Reviewing a minibinder against bacterial DNA polymerase subunit beta

The binder covers a surface of the target with an aromatic helix face in the middle, acidic strands and loops to one side, and a partly nonpolar patch with an exposed arginine beyond. The target is bacterial DNA polymerase subunit beta, possibly just one domain, and the binder is an 84-residue miniprotein that meets it mainly through two helices. All structures and binding effects here come from computational prediction, not laboratory testing.

Target sequence: MNKSEALRFFEEHRQVLVGRFGIKRLALFGSVVRDQADKDSDLDVLVEFEPGNPYRRYFDLLFYLEDQLHCPIDLVCADAVRPQILPYIEKEALYVA

Starting binder: EDIEYELERNRFEQFIKKVKKVFNSDNAPVYAKRVAKNLKRIAKRFIDDEKDIEAFKEVVKEMKKHGASFDVLEELFKLLDEII

A model of the two together, with the target as the first chain:
């Protein structure tokens, strides 16, 4: 999965992602955003859910992305990121929703 | 700068917590196979010390308690034996 493919997918599916999973914000980060991904690279995704119980939505989103993108998805909830790590993710985060 | 390491640790911890929470629900059998696949992938990549091994064991126990099939559990225990 390269950067262009990921951006196209999230642009085309933005409405579904936000509506079905209750997403407030969603960003890509990691090797794909840096254009350093190969065919075996995970897609790193940072998600912020609307208020409410996120646990089912987390797995429903994870499995939806796996089914659509056919690559490993590393889905990270923004509110559970340690404060010392978050600035490094935010530095390269590319918001797609 | 151990940011990649800290990210992987945080990712593992978040995932473990979410698995424990979702497996308290009526939908545990529906998620079990997909959850186990992801748990194996993440654990293979990260597990580093005794604390991580114990966290992995606790999640497997929760999955068993809440109805994950024996085949799914067997795969997770086999991975644990490889790591230890």
């Amino acid at each position: 999965m390269n950067k262009s493919e990921a951006l196209r997918f999230f642009e085309e599916h933005r409405q579904v992602l936000v509506g079905r999973f209750g997403i407030k914000r969603l960003a890509l980060f990691g090797s794909v955003v840096r254009d350093q991904a190969d065919k075996d690279s995970d897609l790193d995704v940072l998600v912020e859910f609307e208020p409410g119980n996120p646990y089912r939505r987390y797995f429903d989103l994870l499995f939806y992305l796996e089914d659509q993108l056919h690559c490993p998805i590393d889905l990270v909830c923004a509110d559970a990121v340690r404060p010392q790590i978050l600035p490094y993710i935010e530095k390269e985060a590319l918001y797609v929703a | 700068e151990d940011i990649e390491y800290e990210l992987e640790r945080n990712r593992f911890e978040q995932f473990i917590k979410k698995v424990k929470k979702v497996f308290n629900s009526d939908n545990a059998p529906v998620y079990a196979k997909r959850v186990a696949k992801n748990l194996k992938r993440i654990a293979k990549r990260f597990i580093d010390d005794e604390k991580d091994i114990e966290a992995f064991k606790e999640v497997v126990k929760e999955m068993k308690k809440h109805g994950a099939s024996f085949d799914v559990l067997e795969e997770l225990f086999k991975l644990l034996d490889e790591i230890i």

Each mutant makes two binder changes to the baseline, the best design so far. Changes are dropped unless they are predicted to improve on it.

The first mutant combines E13Q and V35Y. Binder Glu13 forms a salt bridge with target Arg82, and binder Val35 rests on target Phe59. The predicted call is sharply reduced binding, with no reliable placement on the target. Tyrosine may crowd the interface, while glutamine gives up a charge pair.

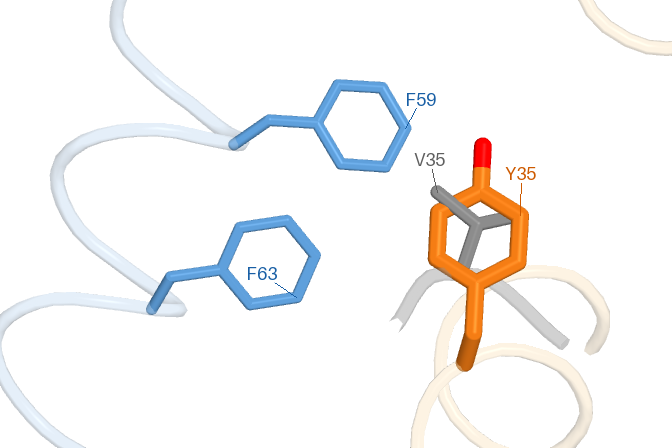
V35Y beside target Phe59 and Phe63, with the old side chain gray, the new one orange and target residues blue. Only one of the repeated predictions is pictured each time, with dashes for its possible hydrogen bonds; the text goes by what most predictions agree on, which may be fewer bonds.

K21L and V35A alter binder Lys21, which lies against target Tyr55, and the valine on target Phe59. The computed verdict is much weaker binding, and no dependable pose emerges. With larger and smaller replacements both faring badly, position 35 may need a close size match, though neither was tested alone.

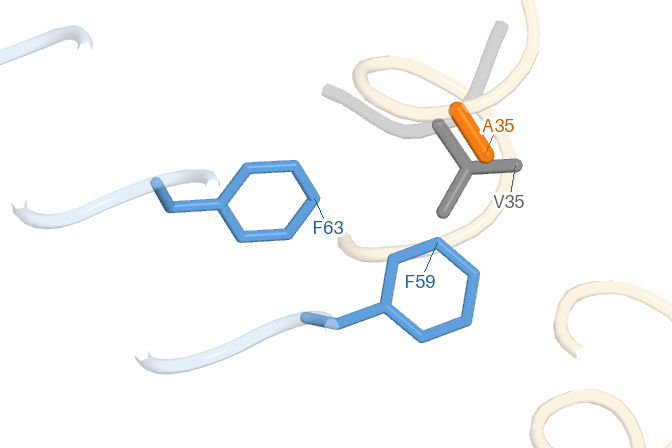
V35A with target Phe59 and Phe63.

Next come Q14R and D26P. Binder Gln14 hydrogen-bonds to the backbone of target Cys77 and Ala80, while binder Asp26 only grazes target Arg56. Prediction places this mutant far below the baseline, with its position uncertain. Arginine may be too long for the backbone site, or proline may distort the binder's loop.

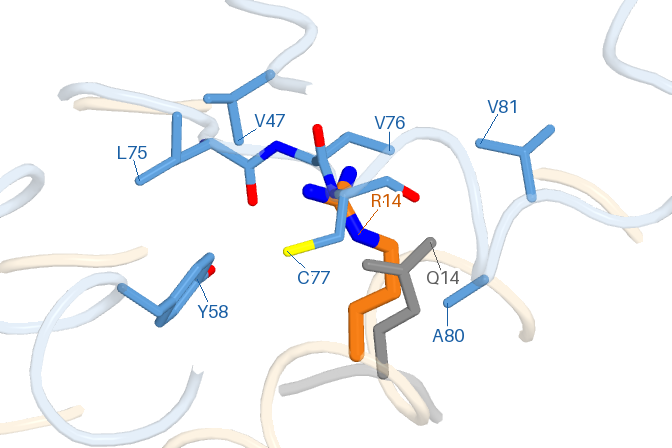
Q14R laid onto the earlier design's pose, near target Tyr58, Cys77 and Ala80.

E13R and R45N replace the binder glutamate paired with target Arg82 and the arginine paired with target Asp42 and Asp74. Together they shift predicted binding unfavorably. Binder Arg13 now faces a like charge, Asn45 holds no lasting contact, and Asn10 loses its hydrogen bond to the backbone of target Arg82. Poorer charge matching at both sites is the likely cost.

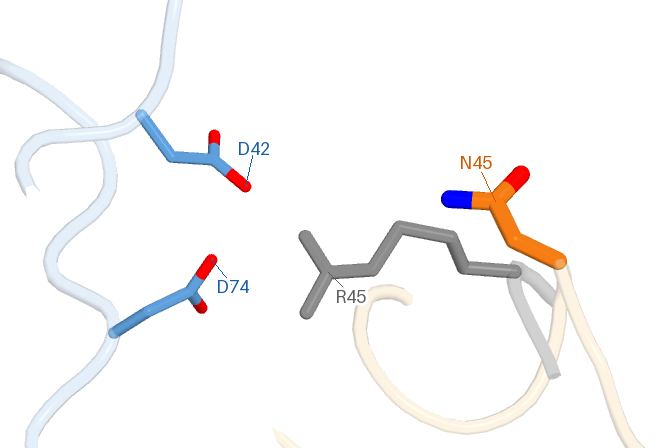
R45N with target Asp42 and Asp74.

E6T and N10W act on neighboring helix turns. Binder Glu6 pairs with target Arg82, binder Asn10 hydrogen-bonds to the backbone of target Ala80 and Arg82, and both touch target Ile85. The model estimates greatly diminished binding and finds no convincing arrangement. Threonine cannot make the salt bridge, and tryptophan probably fits poorly where a small amide met the backbone.

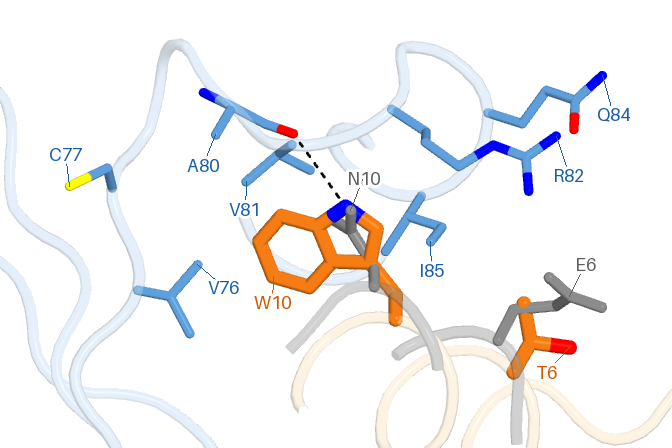
N10W and E6T near target Ala80, Val81, Arg82 and Ile85.

I3W and R41Y introduce two aromatics. Binder Ile3 touches target Tyr88, while binder Arg41 pairs with target Asp42 and Asp74, lies on Pro72 and hydrogen-bonds to the Ile73 backbone. The predicted call is a large loss of binding. Binder Trp3 still meets target Tyr88, but binder Tyr41 keeps only the proline contact. New packing elsewhere, on target Val76 and Tyr55, apparently cannot replace the arginine's polar network.

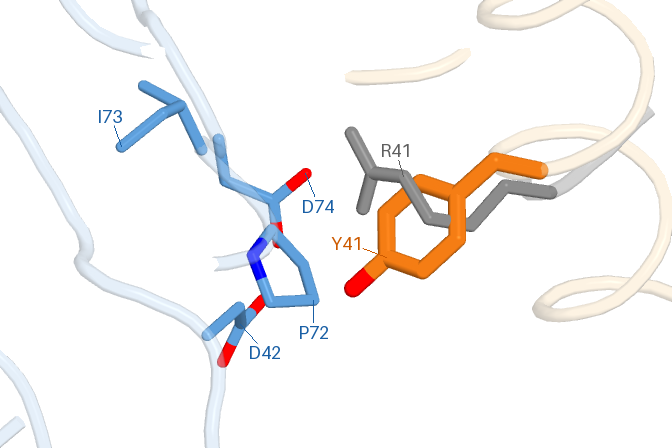
R41Y with target Asp42, Pro72, Ile73 and Asp74.

Q14H and N27T change the binder glutamine bonded to the backbone of target Cys77 and Ala80, and a loop asparagine resting on target Arg56. The modelled verdict is greatly reduced binding. No trustworthy pose remains, so contacts cannot show which change matters.

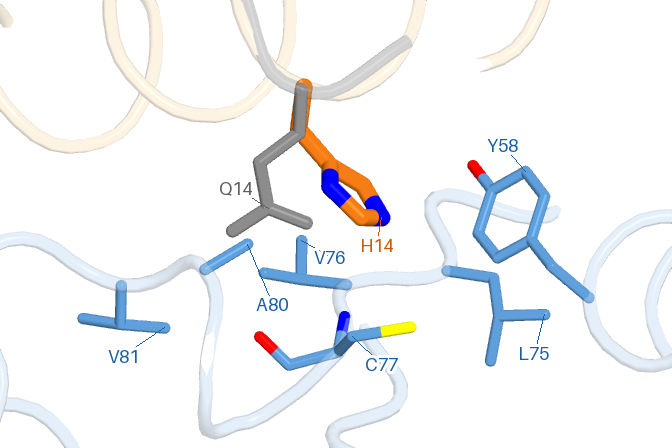
Q14H near target Tyr58, Val76, Cys77 and Ala80.

E6R and R11Q replace binder Glu6, the partner of target Arg82, and binder Arg11, which pairs with target Asp44 and Asp74. The prediction falls far below the baseline, without a settled binding mode. Reversing one charge probably brings repulsion, while neutralizing the other removes attraction to the acidic strands.

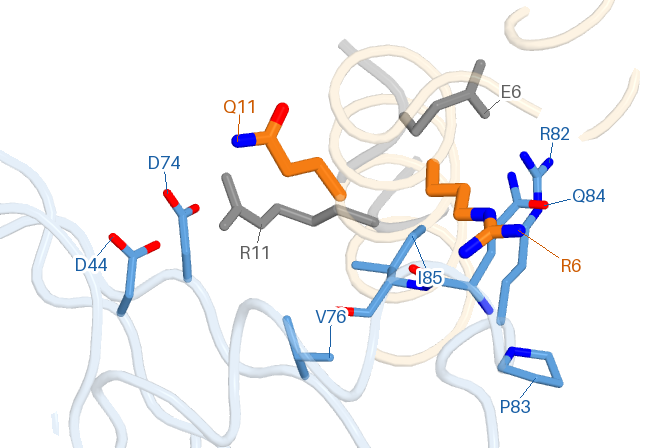
R11Q and E6R laid onto the earlier design's pose, near target Asp44, Asp74 and Arg82.

D26L and R41P alter the binder aspartate that brushes target Arg56 and the arginine bridging target Asp42 and Asp74. They shift predicted binding very unfavorably, leaving the docking unresolved. Proline lacks the charge, as tyrosine did, and may also disrupt the second helix.

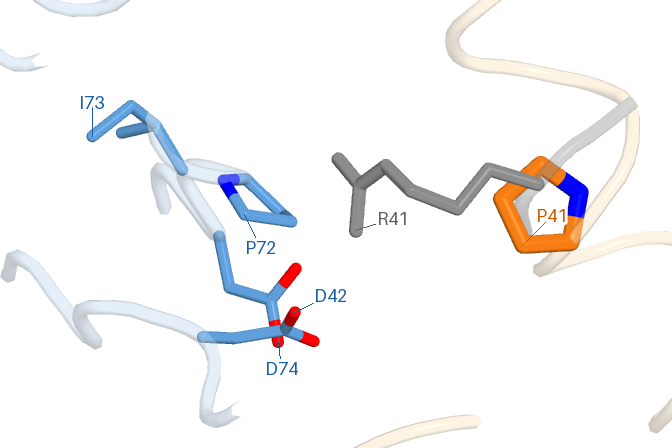
R41P with target Asp42, Pro72, Ile73 and Asp74.

V19L and K21F replace binder Val19, on target Phe59, and binder Lys21, on target Tyr55. The model estimates a steep drop in binding. Yet both contacts survive, binder Phe21 also reaches target Asn53, and binder Arg11 gains target Val76. The contacts do not explain this result.

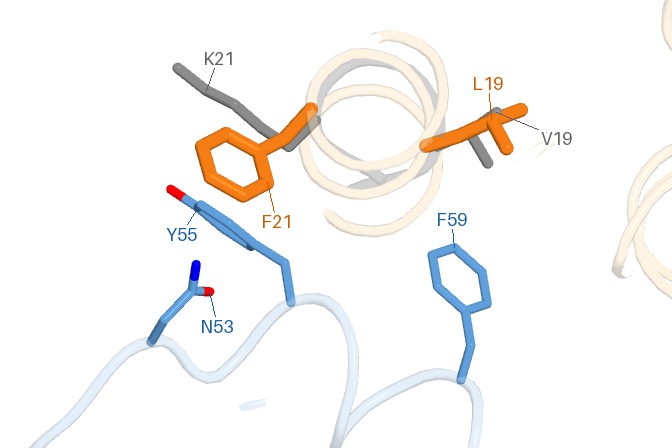
K21F and V19L with target Asn53, Tyr55 and Phe59.

The next pair is V22A and R34E. Binder Val22 sits against target Arg56 and Phe59. Binder Arg34 lies on target Phe63, hydrogen-bonds to its backbone, and pairs with target Glu66 and Asp67. The predicted call is far weaker binding, with no secure placement. Glutamate would face two like charges, and alanine offers less packing surface.

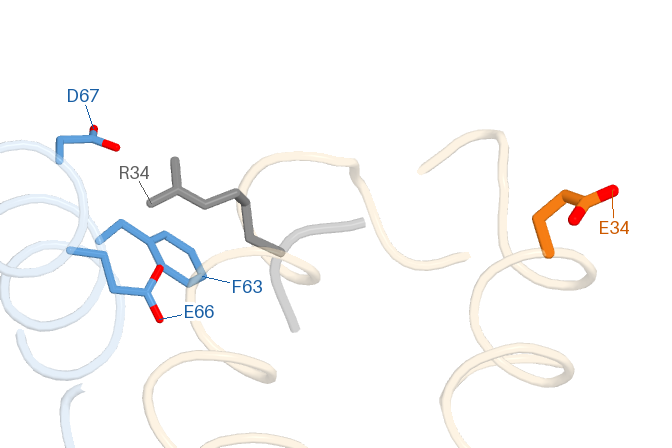
R34E laid onto the earlier design's pose, beside target Phe63, Glu66 and Asp67.

R34G and R45Q replace two binder arginines, one paired with target Glu66 and Asp67, the other with target Asp42 and Asp74. The computed verdict is severely reduced binding, and the complex is poorly defined. Losing positive charge at both acidic patches is a plausible cause, and glycine may also loosen the helix.

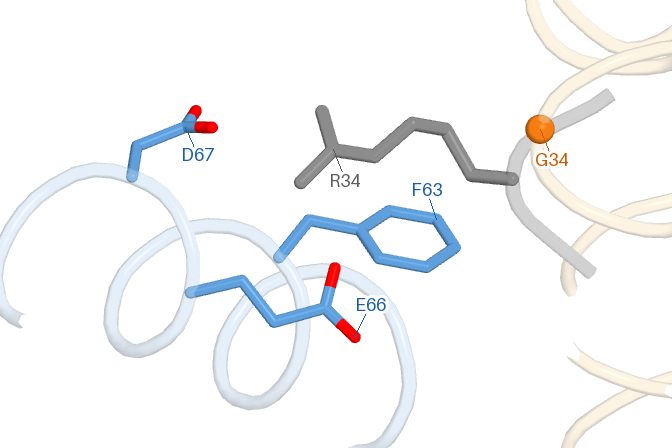
R34G laid onto the earlier design's pose, beside target Phe63, Glu66 and Asp67.

N10Q lengthens the binder amide bonded to the backbone of target Ala80 and Arg82. Y31F accompanies it, removing the hydroxyl from a binder tyrosine that touches target Arg56 and Phe63 and hydrogen-bonds to Asp60. Prediction puts the pair below the baseline. Binder Gln10 keeps the bond to target Arg82 and gains Val81, but loses Ala80 and Ile85. Binder Phe31 keeps its packing without the bond to target Asp60. The two lost hydrogen bonds may explain the decline.

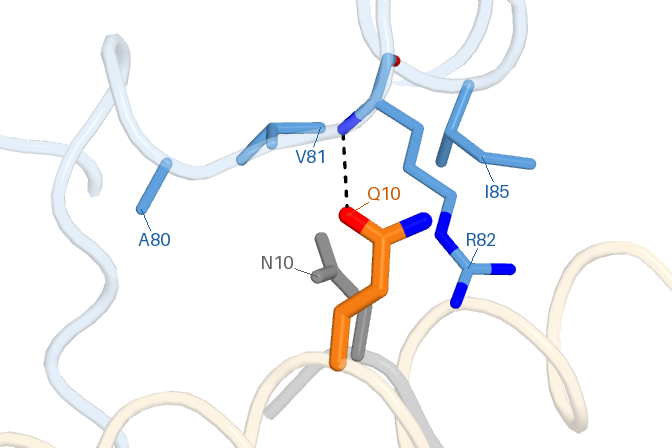
N10Q with target Ala80, Val81, Arg82 and Ile85.

N10Q is then paired with K18M. Binder Asn10 holds the same two backbone sites, and binder Lys18 lies among target Tyr55, Tyr58, Phe59 and Cys77. These changes shift predicted binding favorably, and both enter the baseline. Gln10 keeps both backbone bonds, adds a hydrogen bond to target Arg82 and touches target Val81. Met18 retains all the lysine's neighbors, plausibly suiting this nonpolar cluster because it buries no charge. Binder Gln14 trades its bond to target Ala80 for packing on Val76 and Cys77. Neither change can take the credit alone.

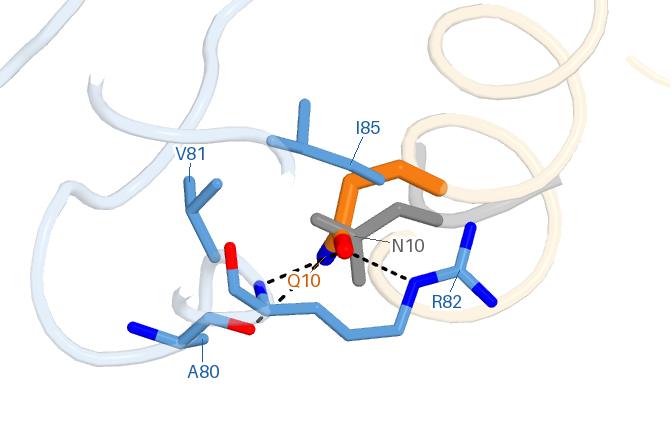
N10Q alongside target Ala80, Val81, Arg82 and Ile85.

Q14H and Y31F are now combined. In this baseline, binder Gln14 touches target Val76 and Cys77 and bonds to the latter's backbone, while binder Tyr31 rests on target Phe59 and Phe63. The model estimates stronger binding, and both changes are carried forward. His14 keeps the backbone bond and extends its packing to target Tyr58 and Ala80. Phe31 adds target Arg56, as does binder Val22, although binder Met18 loses target Cys77. The histidine ring probably fills its site more fully, and the tyrosine no longer had a bond to target Asp60 to lose. Both changes appeared earlier in lower-ranked mutants, so their value seems to depend on the accompanying changes.

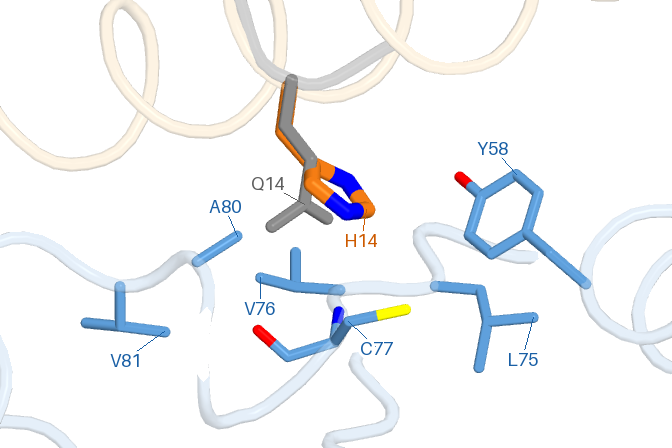
Q14H with target Tyr58, Leu75, Val76, Cys77, Ala80 and Val81.

K33N and F46K change binder Lys33 and Phe46, neither of which has a persistent target contact. The predicted call is much poorer binding. The replacements make no steady contact either, but binder Glu6 loses a backbone hydrogen bond with target Arg82. That hardly explains so large a fall, and an effect on the binder's own fold is possible.

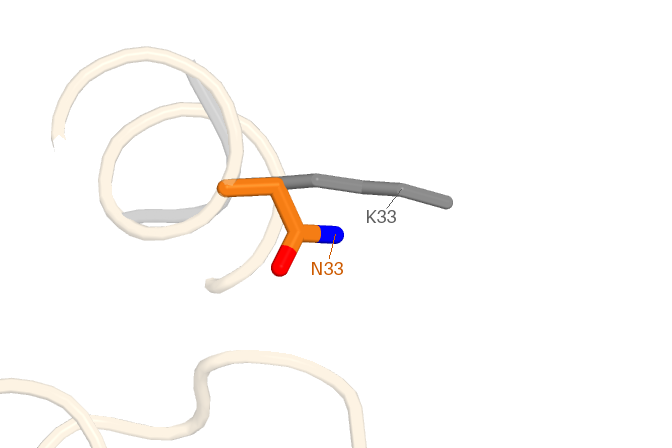
K33N, with no target residue close enough to draw.

I3M and F15A replace binder Ile3, on target Tyr88, and binder Phe15, on target Tyr58 and Phe59. The modelled verdict is reduced binding. Met3 keeps its partner, but Ala15 loses both, suggesting a gap at the aromatic center. Nearby contacts rearrange: binder Leu7 moves from target Ile85 to Phe29, and binder Glu13 loses its salt bridge with target Arg82.

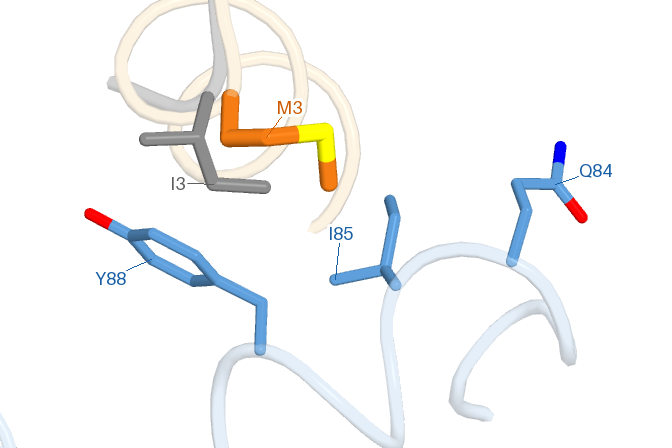
I3M with target Gln84, Ile85 and Tyr88.

R11E and V19M alter the binder arginine paired with target Asp44 and Asp74 and the valine on target Phe59. Prediction ranks the mutant far beneath the baseline. Binder Glu11 sits close to both aspartates, Met19 only skims the phenylalanine, and Glu13 again loses its bridge to target Arg82. Repulsion is a likely contributor, though both longer replacements for Val19 have now appeared in poor mutants.

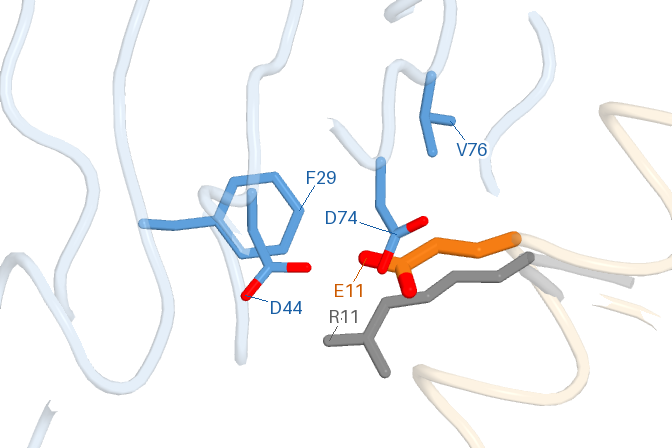
R11E with target Phe29, Asp44, Asp74 and Val76.

K21P and R34Q replace the binder lysine on target Tyr55 and the arginine spanning target Phe63, Glu66 and Asp67. They shift predicted binding steeply downward, and no credible pose results. Proline may disturb the first helix, while glutamine, like glutamate and glycine before it, cannot pair with the acidic side chains.

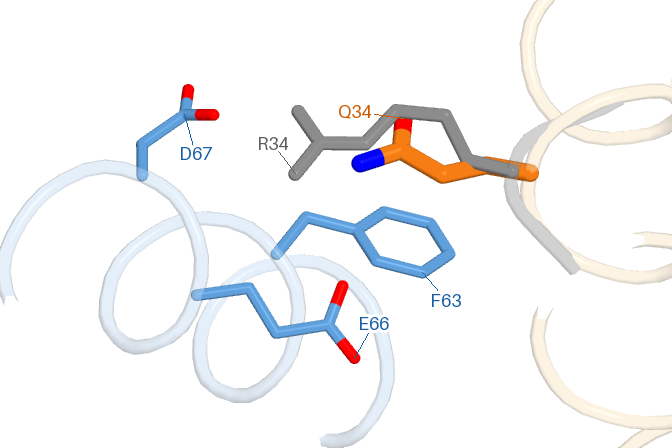
R34Q with target Phe63, Glu66 and Asp67.

The best design overall carries N10Q, Q14H, K18M and Y31F. It is predicted to bind far better than the start, with a confidently modelled interface.

Final binder: EDIEYELERQRFEHFIKMVKKVFNSDNAPVFAKRVAKNLKRIAKRFIDDEKDIEAFKEVVKEMKKHGASFDVLEELFKLLDEII

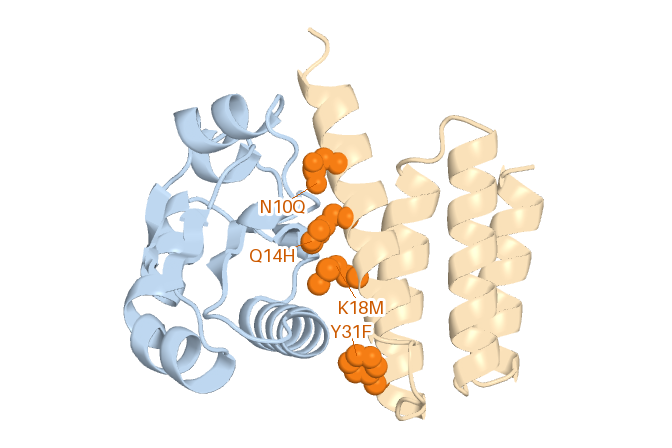
The whole final complex, with the target pale blue, the binder pale orange and the side chains that differ from the start as orange spheres.

The predictions favor a nonpolar center with matched charges around it, although paired changes leave each position's role an inference. Target Tyr55, Tyr58, Phe59 and Phe63 suit close packing by binder Phe15, Met18 and Phe31, with compact valines at 19, 22 and 35. The target backbone at Cys77, Ala80 and Arg82 suits hydrogen-bonding side chains of moderate size, here binder His14 and Gln10. Binder Ile3 and Leu7 cover the patch formed by target Ile85, Tyr88 and Ile89.

Around this center, the predictions favor binder arginines at 11, 41 and 45 against target Asp42, Asp44 and Asp74, and another at 34 against target Glu66 and Asp67. Binder glutamates at 6 and 13 complement target Arg82. They disfavor neutralizing or reversing these charges, removing the ring at binder position 15, resizing the valines, and putting proline in the contact helices. Even binder residues that do not touch the target warrant care, since changing a pair of them brings a large predicted loss.